Client: The target is an Enterobacteriaceae fimbrial protein, possibly just one domain of it: MNFGKIPVADFSTTQGTAAAGHKVTKTVQVKCTGMLDENIVYSTFNADPVDSSANMMKVLGNDDVGIMIYDKWDRMVKVTGGKMDMDMGVNNGGAETNSLTFSAAPASATGARPQPGTFEAYATITLEITN

The starting binder is a nanobody: QVQLQESGGGLVQAGDSLRLSCAASGRTSYIYILGWFRQAPGKEREFVAGIRRIDDDTHYADFVKGRFTISRDNVKNTVYLQMNSLKPEDTAVYYCAAARSSPPDLGPGDFDYWGQGTQVTVSS

In silico complex, binder last:
Amino acid sequence: MNFGKIPVADFSTTQGTAAAGHKVTKTVQVKCTGMLDENIVYSTFNADPVDSSANMMKVLGNDDVGIMIYDKWDRMVKVTGGKMDMDMGVNNGGAETNSLTFSAAPASATGARPQPGTFEAYATITLEITN
Amino acid sequence: QVQLQESGGGLVQAGDSLRLSCAASGRTSYIYILGWFRQAPGKEREFVAGIRRIDDDTHYADFVKGRFTISRDNVKNTVYLQMNSLKPEDTAVYYCAAARSSPPDLGPGDFDYWGQGTQVTVSS
Repeated sequence: MNFGKIPVADFSTTQGTAAAGHKVTKTVQVKCTGMLDENIVYSTFNADPVDSSANMMKVLGNDDVGIMIYDKWDRMVKVTGGKMDMDMGVNNGGAETNSLTFSAAPASATGARPQPGTFEAYATITLEITN
Repeated sequence: QVQLQESGGGLVQAGDSLRLSCAASGRTSYIYILGWFRQAPGKEREFVAGIRRIDDDTHYADFVKGRFTISRDNVKNTVYLQMNSLKPEDTAVYYCAAARSSPPDLGPGDFDYWGQGTQVTVSS
């Protein structure tokens, strides 16, 4: 997932407000096998949060930049175990192809406009099957 | 694919309590919301309450205002509606419903599976 170049002026001076025009949407394909009819499948998002918000990921290289995560309905997702629906795929002999759609956007982590420079961040998306 | 069976409806007096149950069976693997709607004669079906299966997050219509409680039993795959302080205006057919996604604004069009309904009648 790559935001490209982001003008510093596109960052809001309001903490946690997504930089206008810089939201990126990703769809991840997943194949599940051996599911029982009563099982429920969902995804869990985990990353290092900024100190002041469970809704924003820390980035490497800039203390004033964070990353907001949104589900497919543009609801904020907690980066400390936030859960998301999976899209139901085709069931073919106990195997299902499913997808997860989410969006990410850079935002000010501190309310300051960030200094120019590169940044990157890491997250884990865990797929869970339960009853 | 999904079957929903309501039970627990009946005739009660104003101020009484009633507990509705809905058993879900069949392929429930992407049922993210279980909920209740109601429909009075000559009125449109309206949302009452919903519960998200993956985290038990609950949502209620404004007219409920603490009188009704939705809960579920994931072992039995059953959802409940506890209705307290019943009023004659609560008289309706109550429907269990299931949704394959959890959008922020839940209306009847967001629900994919429906039960047959159970009558609740509250007399003065």

Where do they meet?

Consultant: The site combines target strand residues I40, V41, Y42, K83, D85 and E96 with loop residues including D37, W73, R75 and M88. The binder's CDR1 lies along the stretch around D37 and I40, CDR2 reaches Y42 and K83, and CDR3 covers W73. Numbering is sequential along each chain, not an antibody scheme. Every structure and outcome here is predicted, and none is measured.

Client: Each candidate is compared with the parent, the best design so far. How does Y30R in CDR1 fare?

Consultant: It underperforms in silico. The parent's Y30 rests against target M35, V41 and M88 and hydrogen-bonds to E96 and N98. This candidate has no reliable pose, so I cannot say where arginine goes in this setting.

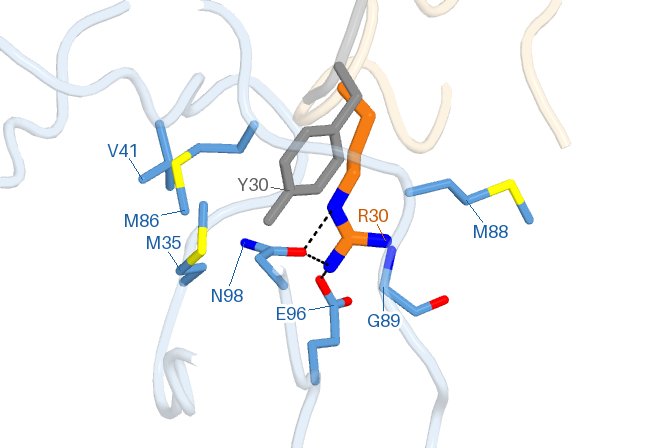
Y30R near target M35, V41, M88 and E96, with the old side chain gray, the new one orange and target residues blue. In every panel, a dashed line is a polar contact in that particular model; a bond that most other predictions lack is treated as absent in the text.

Client: What about G26W+S102G, in CDR1 and CDR3?

Consultant: The pair underperforms in silico and yields no dependable pose. Binder G26 only grazes target D37, whereas S102 hydrogen-bonds to R75 and D85. Glycine removes a hydroxyl and loosens the loop, while tryptophan adds bulk. Either could be responsible.

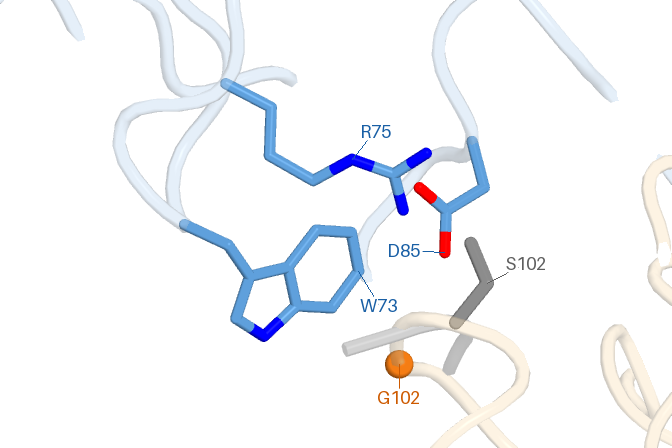
S102G beside target W73, R75 and D85.

Client: And Y30H?

Consultant: Histidine outperforms the parent in silico and is carried forward. The smaller ring gives up tyrosine's hydrogen bonds and sits against target M88 and V90. Binder R27 trades its D37 salt bridge for a bond to the target's G89 backbone, while binder Y32 gains M88 and I54 gains M84. The benefit may come from this resettling of the loops.

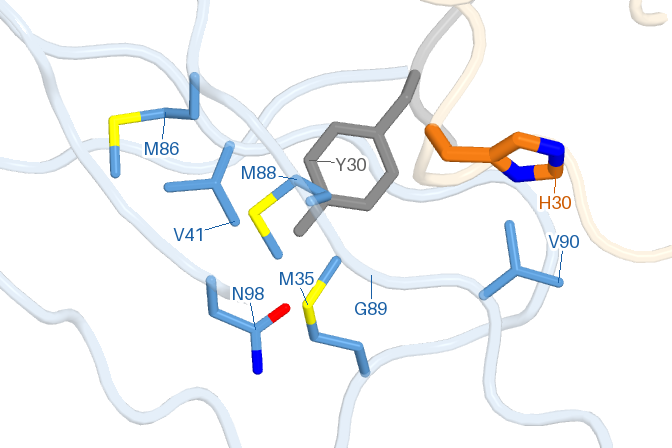
Y30H among target M35, V41, M88 and V90.

Client: Next is H30R+I31W, both in CDR1.

Consultant: In silico, this outperforms the parent and replaces it. R30 keeps contact with target M88, extends along D37, E38 and I40, hydrogen-bonds to the N39 backbone and forms a salt bridge with E96. A long, positive side chain suits that acidic patch. Binder R100 also gains M88, though R27 and T28 lose bonds to the target backbone.

W31 only brushes target I40 and M88, yet it is the sole difference from the Y30R candidate. I infer that it helps arginine work here, perhaps by shaping CDR1.

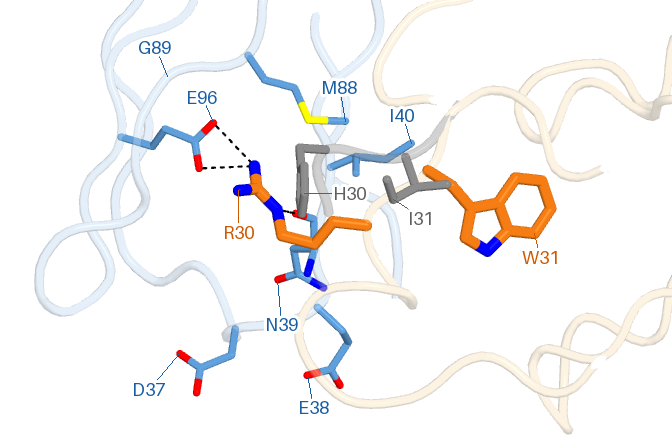
H30R+I31W near target D37, E38, N39, I40, M88 and E96, with the old binder laid onto the new pose.

Client: What does R52K do in CDR2?

Consultant: It underperforms in silico. R52 makes a salt bridge with target D85 and a hydrogen bond to the K83 backbone. Lysine loses both but stays near the like charge of target R75. Arginine's broad, branched tip can serve several partners at once, which probably matters more than charge alone.

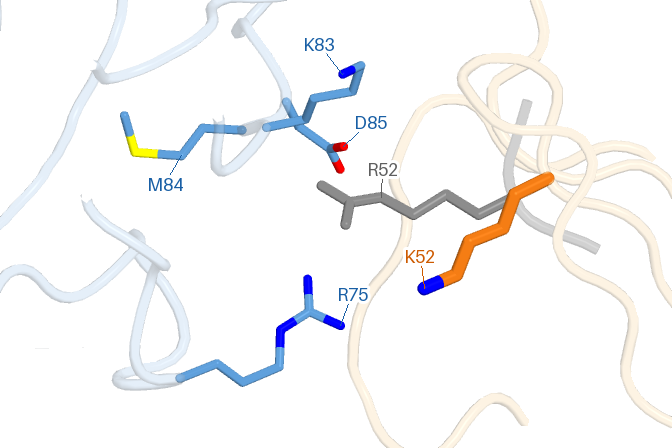
R52K near target R75, K83 and D85.

Client: How about I54V+P103L, in CDR2 and CDR3?

Consultant: That candidate underperforms in silico by a wide margin. The shorter valine keeps target Y42 and K83 but loses M84. Leucine still meets target W73, though without proline's backbone constraint, and binder R100 slips off M88. The cost cannot be assigned to one mutation.

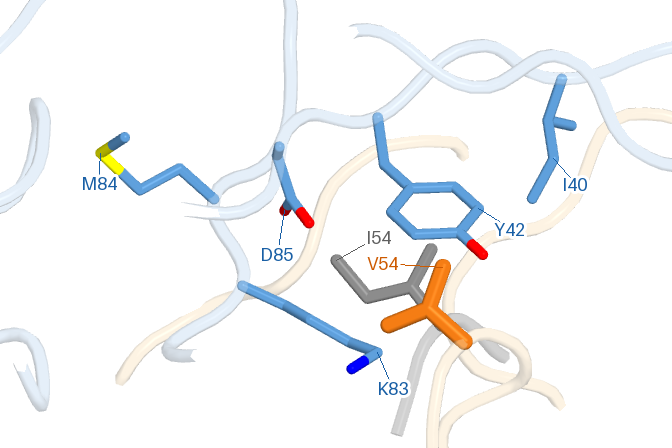
I54V beside target Y42, K83 and M84.

Client: Then S101H, in CDR3?

Consultant: The candidate underperforms its parent in silico. Histidine keeps serine's contact with target W73, adds D87 and hydrogen-bonds to K72, while binder R100 gains a bond to the target's M88 backbone. These added contacts do not explain the decline.

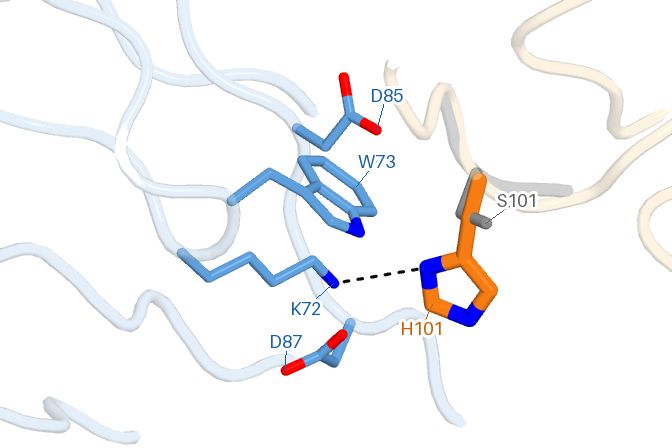
S101H among target K72, W73 and D87.

Client: What happens with I54K+S102E?

Consultant: It underperforms badly in silico, with no trustworthy pose. Lysine replaces an isoleucine lying against target Y42, M84 and the positive K83. Glutamate replaces a serine bonded to the negative D85. Each could bring like charges together, but neither is tested alone.

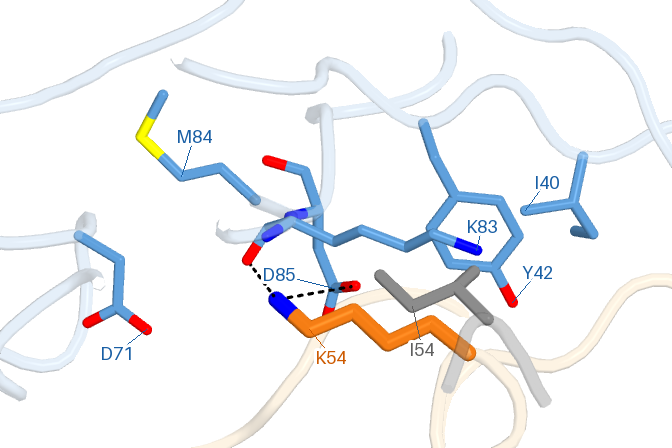
I54K near target Y42, K83 and M84.

Client: And R53N in CDR2, together with S101H?

Consultant: Together they underperform heavily in silico. H101 makes the same contacts as before, while the short asparagine hardly reaches target I40, where R53 rested. Since S101H alone costs less, R53N seems to add to the loss, perhaps because this position needs length or positive charge.

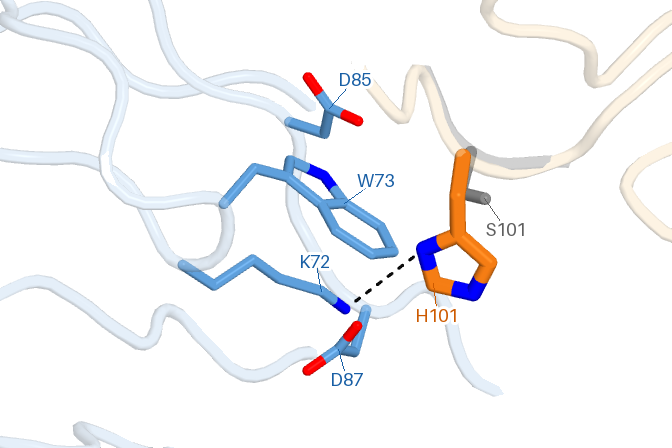
S101H, from the paired candidate, near target K72, W73 and D87.

Client: What of S29Y+P103Y, in CDR1 and CDR3?

Consultant: The tyrosine pair underperforms by a long way in silico. Y29 loses serine's contact with target E38 and finds no lasting partner. Y103 stays on target W73 and binder S102 joins it, but P104 comes away. Binder R30 also loses E38, and R100 loses M88. The added bulk may unsettle either loop.

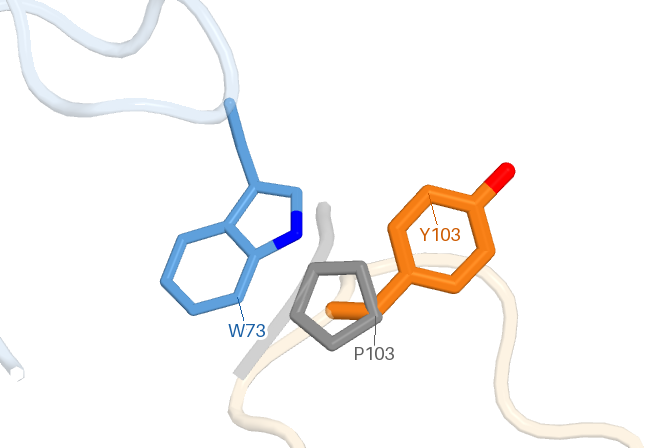
P103Y beside target W73.

Client: Does Y32L in CDR1 change anything?

Consultant: It underperforms in silico. Leucine preserves tyrosine's contacts with target I40, D85 and M88, but its side chain cannot hydrogen-bond, and the links to the V41 and M86 backbone disappear. Binder R100 loses M88 too. Hydrophobic contact alone appears insufficient here.

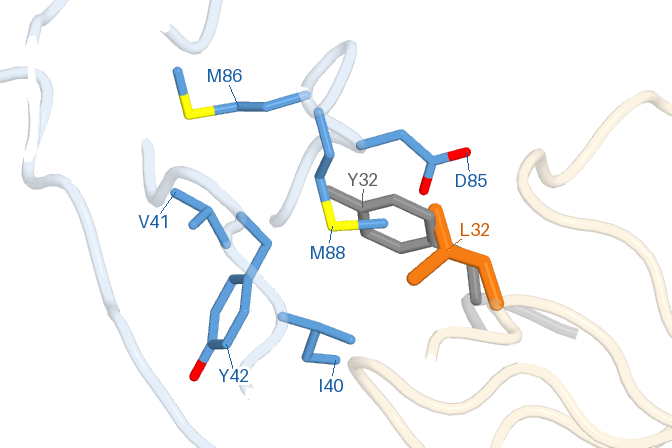
Y32L among target I40, V41, D85, M86 and M88.

Client: How do R100H+S101F do in CDR3?

Consultant: In silico they underperform sharply. H100 has no stable target contact, whereas arginine lay against M88. F101 touches target W73 as serine did, but binder P103 loses that ring. Shorter reach at 100 and crowding at 101 are both plausible causes.

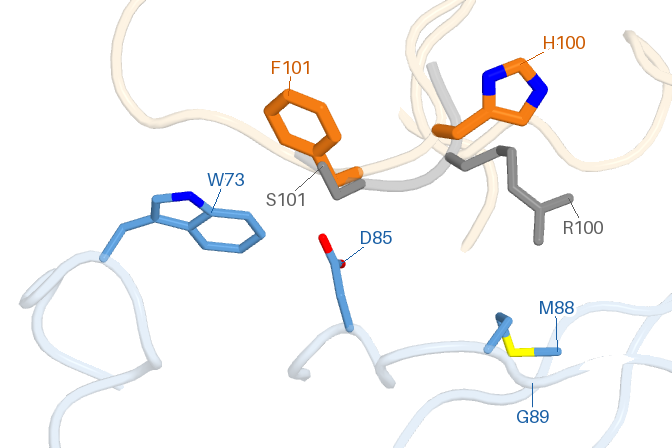
R100H+S101F near target W73, D85 and M88.

Client: And R100Q alone?

Consultant: This candidate underperforms greatly in silico. Glutamine only skims target M88, and binder R52 loses its salt bridge to target D85. Arginine's long chain may both cover the methionine and steady the neighboring interface, which would also fit histidine's lost contact.

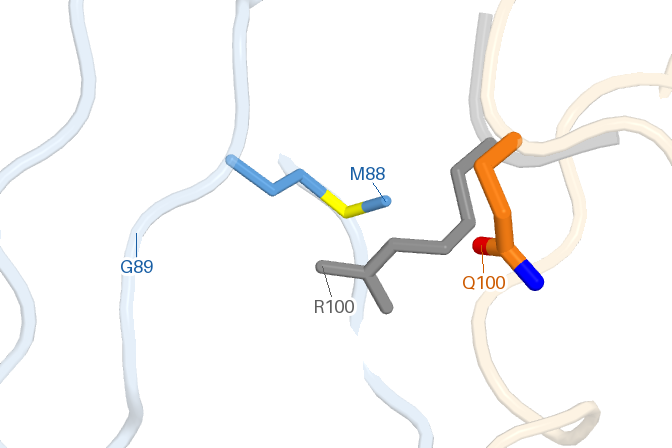
R100Q near target M88 and G89.

Client: What about P103F?

Consultant: Phenylalanine underperforms proline in silico, and severely. It leaves target W73 for R75, while binder R52 loses its D85 salt bridge and R100 loses M88. Proline's compact, rigid ring probably holds CDR3 in place, consistent with the paired leucine and tyrosine candidates.

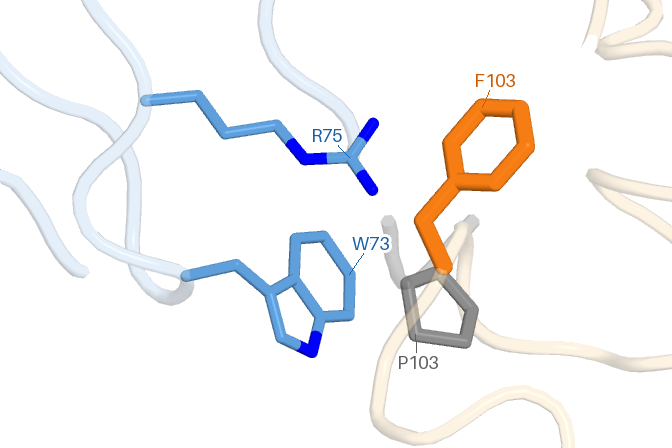
P103F beside target W73 and R75.

Client: How does R53K fare?

Consultant: It outperforms the parent in silico and takes its place. Lysine keeps arginine's contact with target I40 and also reaches N131, the last residue of the target sequence, hydrogen-bonding to its backbone. Its slim, flexible chain may fit there better while retaining the length and charge that asparagine lacks.

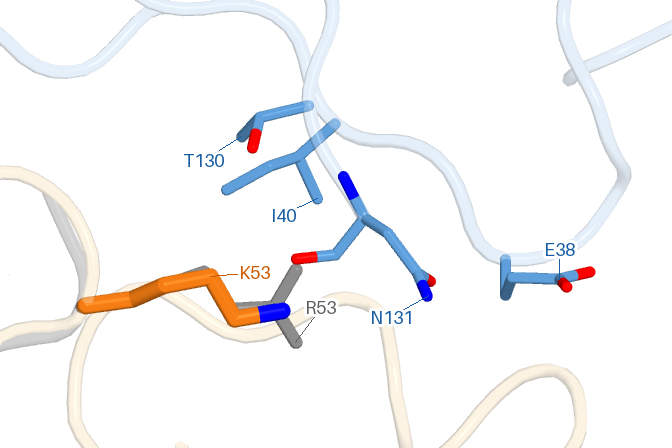
R53K near target I40 and N131.

Client: What does W31L do?

Consultant: It underperforms markedly in silico, and no pose can be trusted. Tryptophan's light touch on target I40 and M88 does not explain so large a loss. With R30 present, both isoleucine and leucine at 31 leave the pose uncertain, suggesting that the large ring supports the loop.

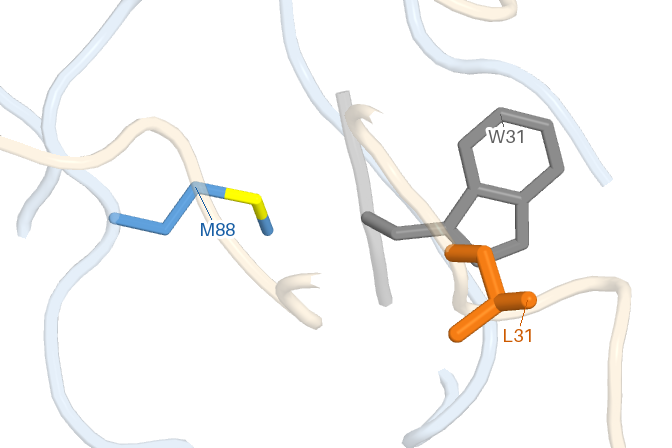
W31L near target M88.

Client: And Y32K+I54L?

Consultant: The combination underperforms steeply in silico. K32 keeps tyrosine's bonds to the target's V41 and M86 backbone and forms a salt bridge with D85, but binder R52 loses its own bridge to D85 and its bond to K83. L54 loses target M84, and binder R30 shifts off I40. Lysine may compete with R52 for the aspartate, although leucine could also be responsible.

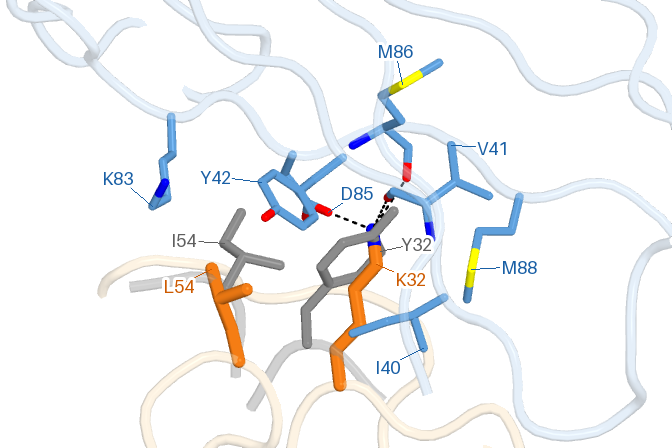
Y32K+I54L among target I40, V41, Y42, K83, D85 and M86.

Client: What about S29D+S102F?

Consultant: It strongly underperforms in silico and lacks a credible pose. Aspartate brings negative charge where serine touched target E38. Phenylalanine puts a bulky ring without a hydroxyl where serine bonded to target R75 and D85. Their effects cannot be separated.

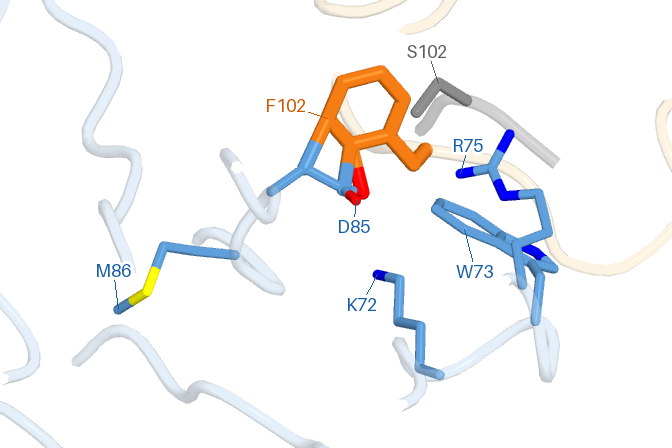
S102F near target W73, R75 and D85.

Client: Which design is best overall?

Consultant: The one carrying Y30R+I31W+R53K: QVQLQESGGGLVQAGDSLRLSCAASGRTSRWYILGWFRQAPGKEREFVAGIRKIDDDTHYADFVKGRFTISRDNVKNTVYLQMNSLKPEDTAVYYCAAARSSPPDLGPGDFDYWGQGTQVTVSS

It far outperforms the starting nanobody in silico, although its predicted interface is only moderately confident.

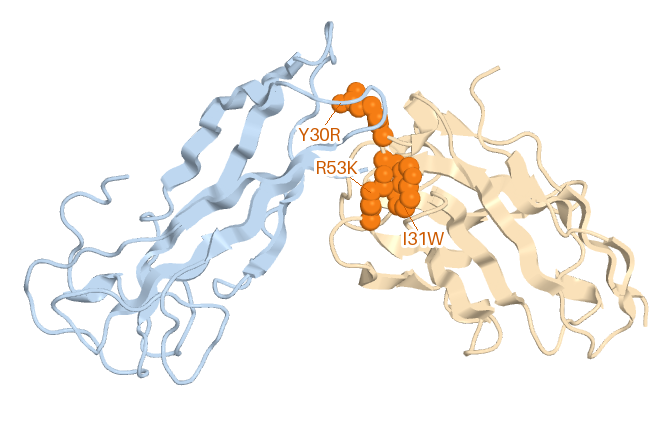
The whole final complex, with the target pale blue, the binder pale orange and side chains that differ from the start as orange spheres.

Client: So what does this target want from a binder?

Consultant: In CDR1, the predictions favor arginine at 30, reaching target E96, provided tryptophan accompanies it at 31. They favor tyrosine at 32, combining contact with target I40 and M88 with hydrogen bonds to the backbone.

In CDR2, they favor arginine at 52 for target D85 and K83, and lysine at 53 for I40 and N131. Isoleucine at 54 covers target Y42, K83 and M84, though its replacements appear only in pairs.

In CDR3, they favor arginine at 100 against target M88, then small serines and rigid prolines at 101 to 104, fitting around W73 and bonding to R75 and D85. The evidence for the serines at 102 and 29 also comes only from pairs, and P104 is never varied.

The predictions argue against bulky side chains around target W73, shorter ones at binder 31 or 100, and changes that break the bridge from binder R52 to target D85. Acids beside the target's acidic residues also look risky. Neither a conserved charge nor extra contacts guarantee a better predicted binder.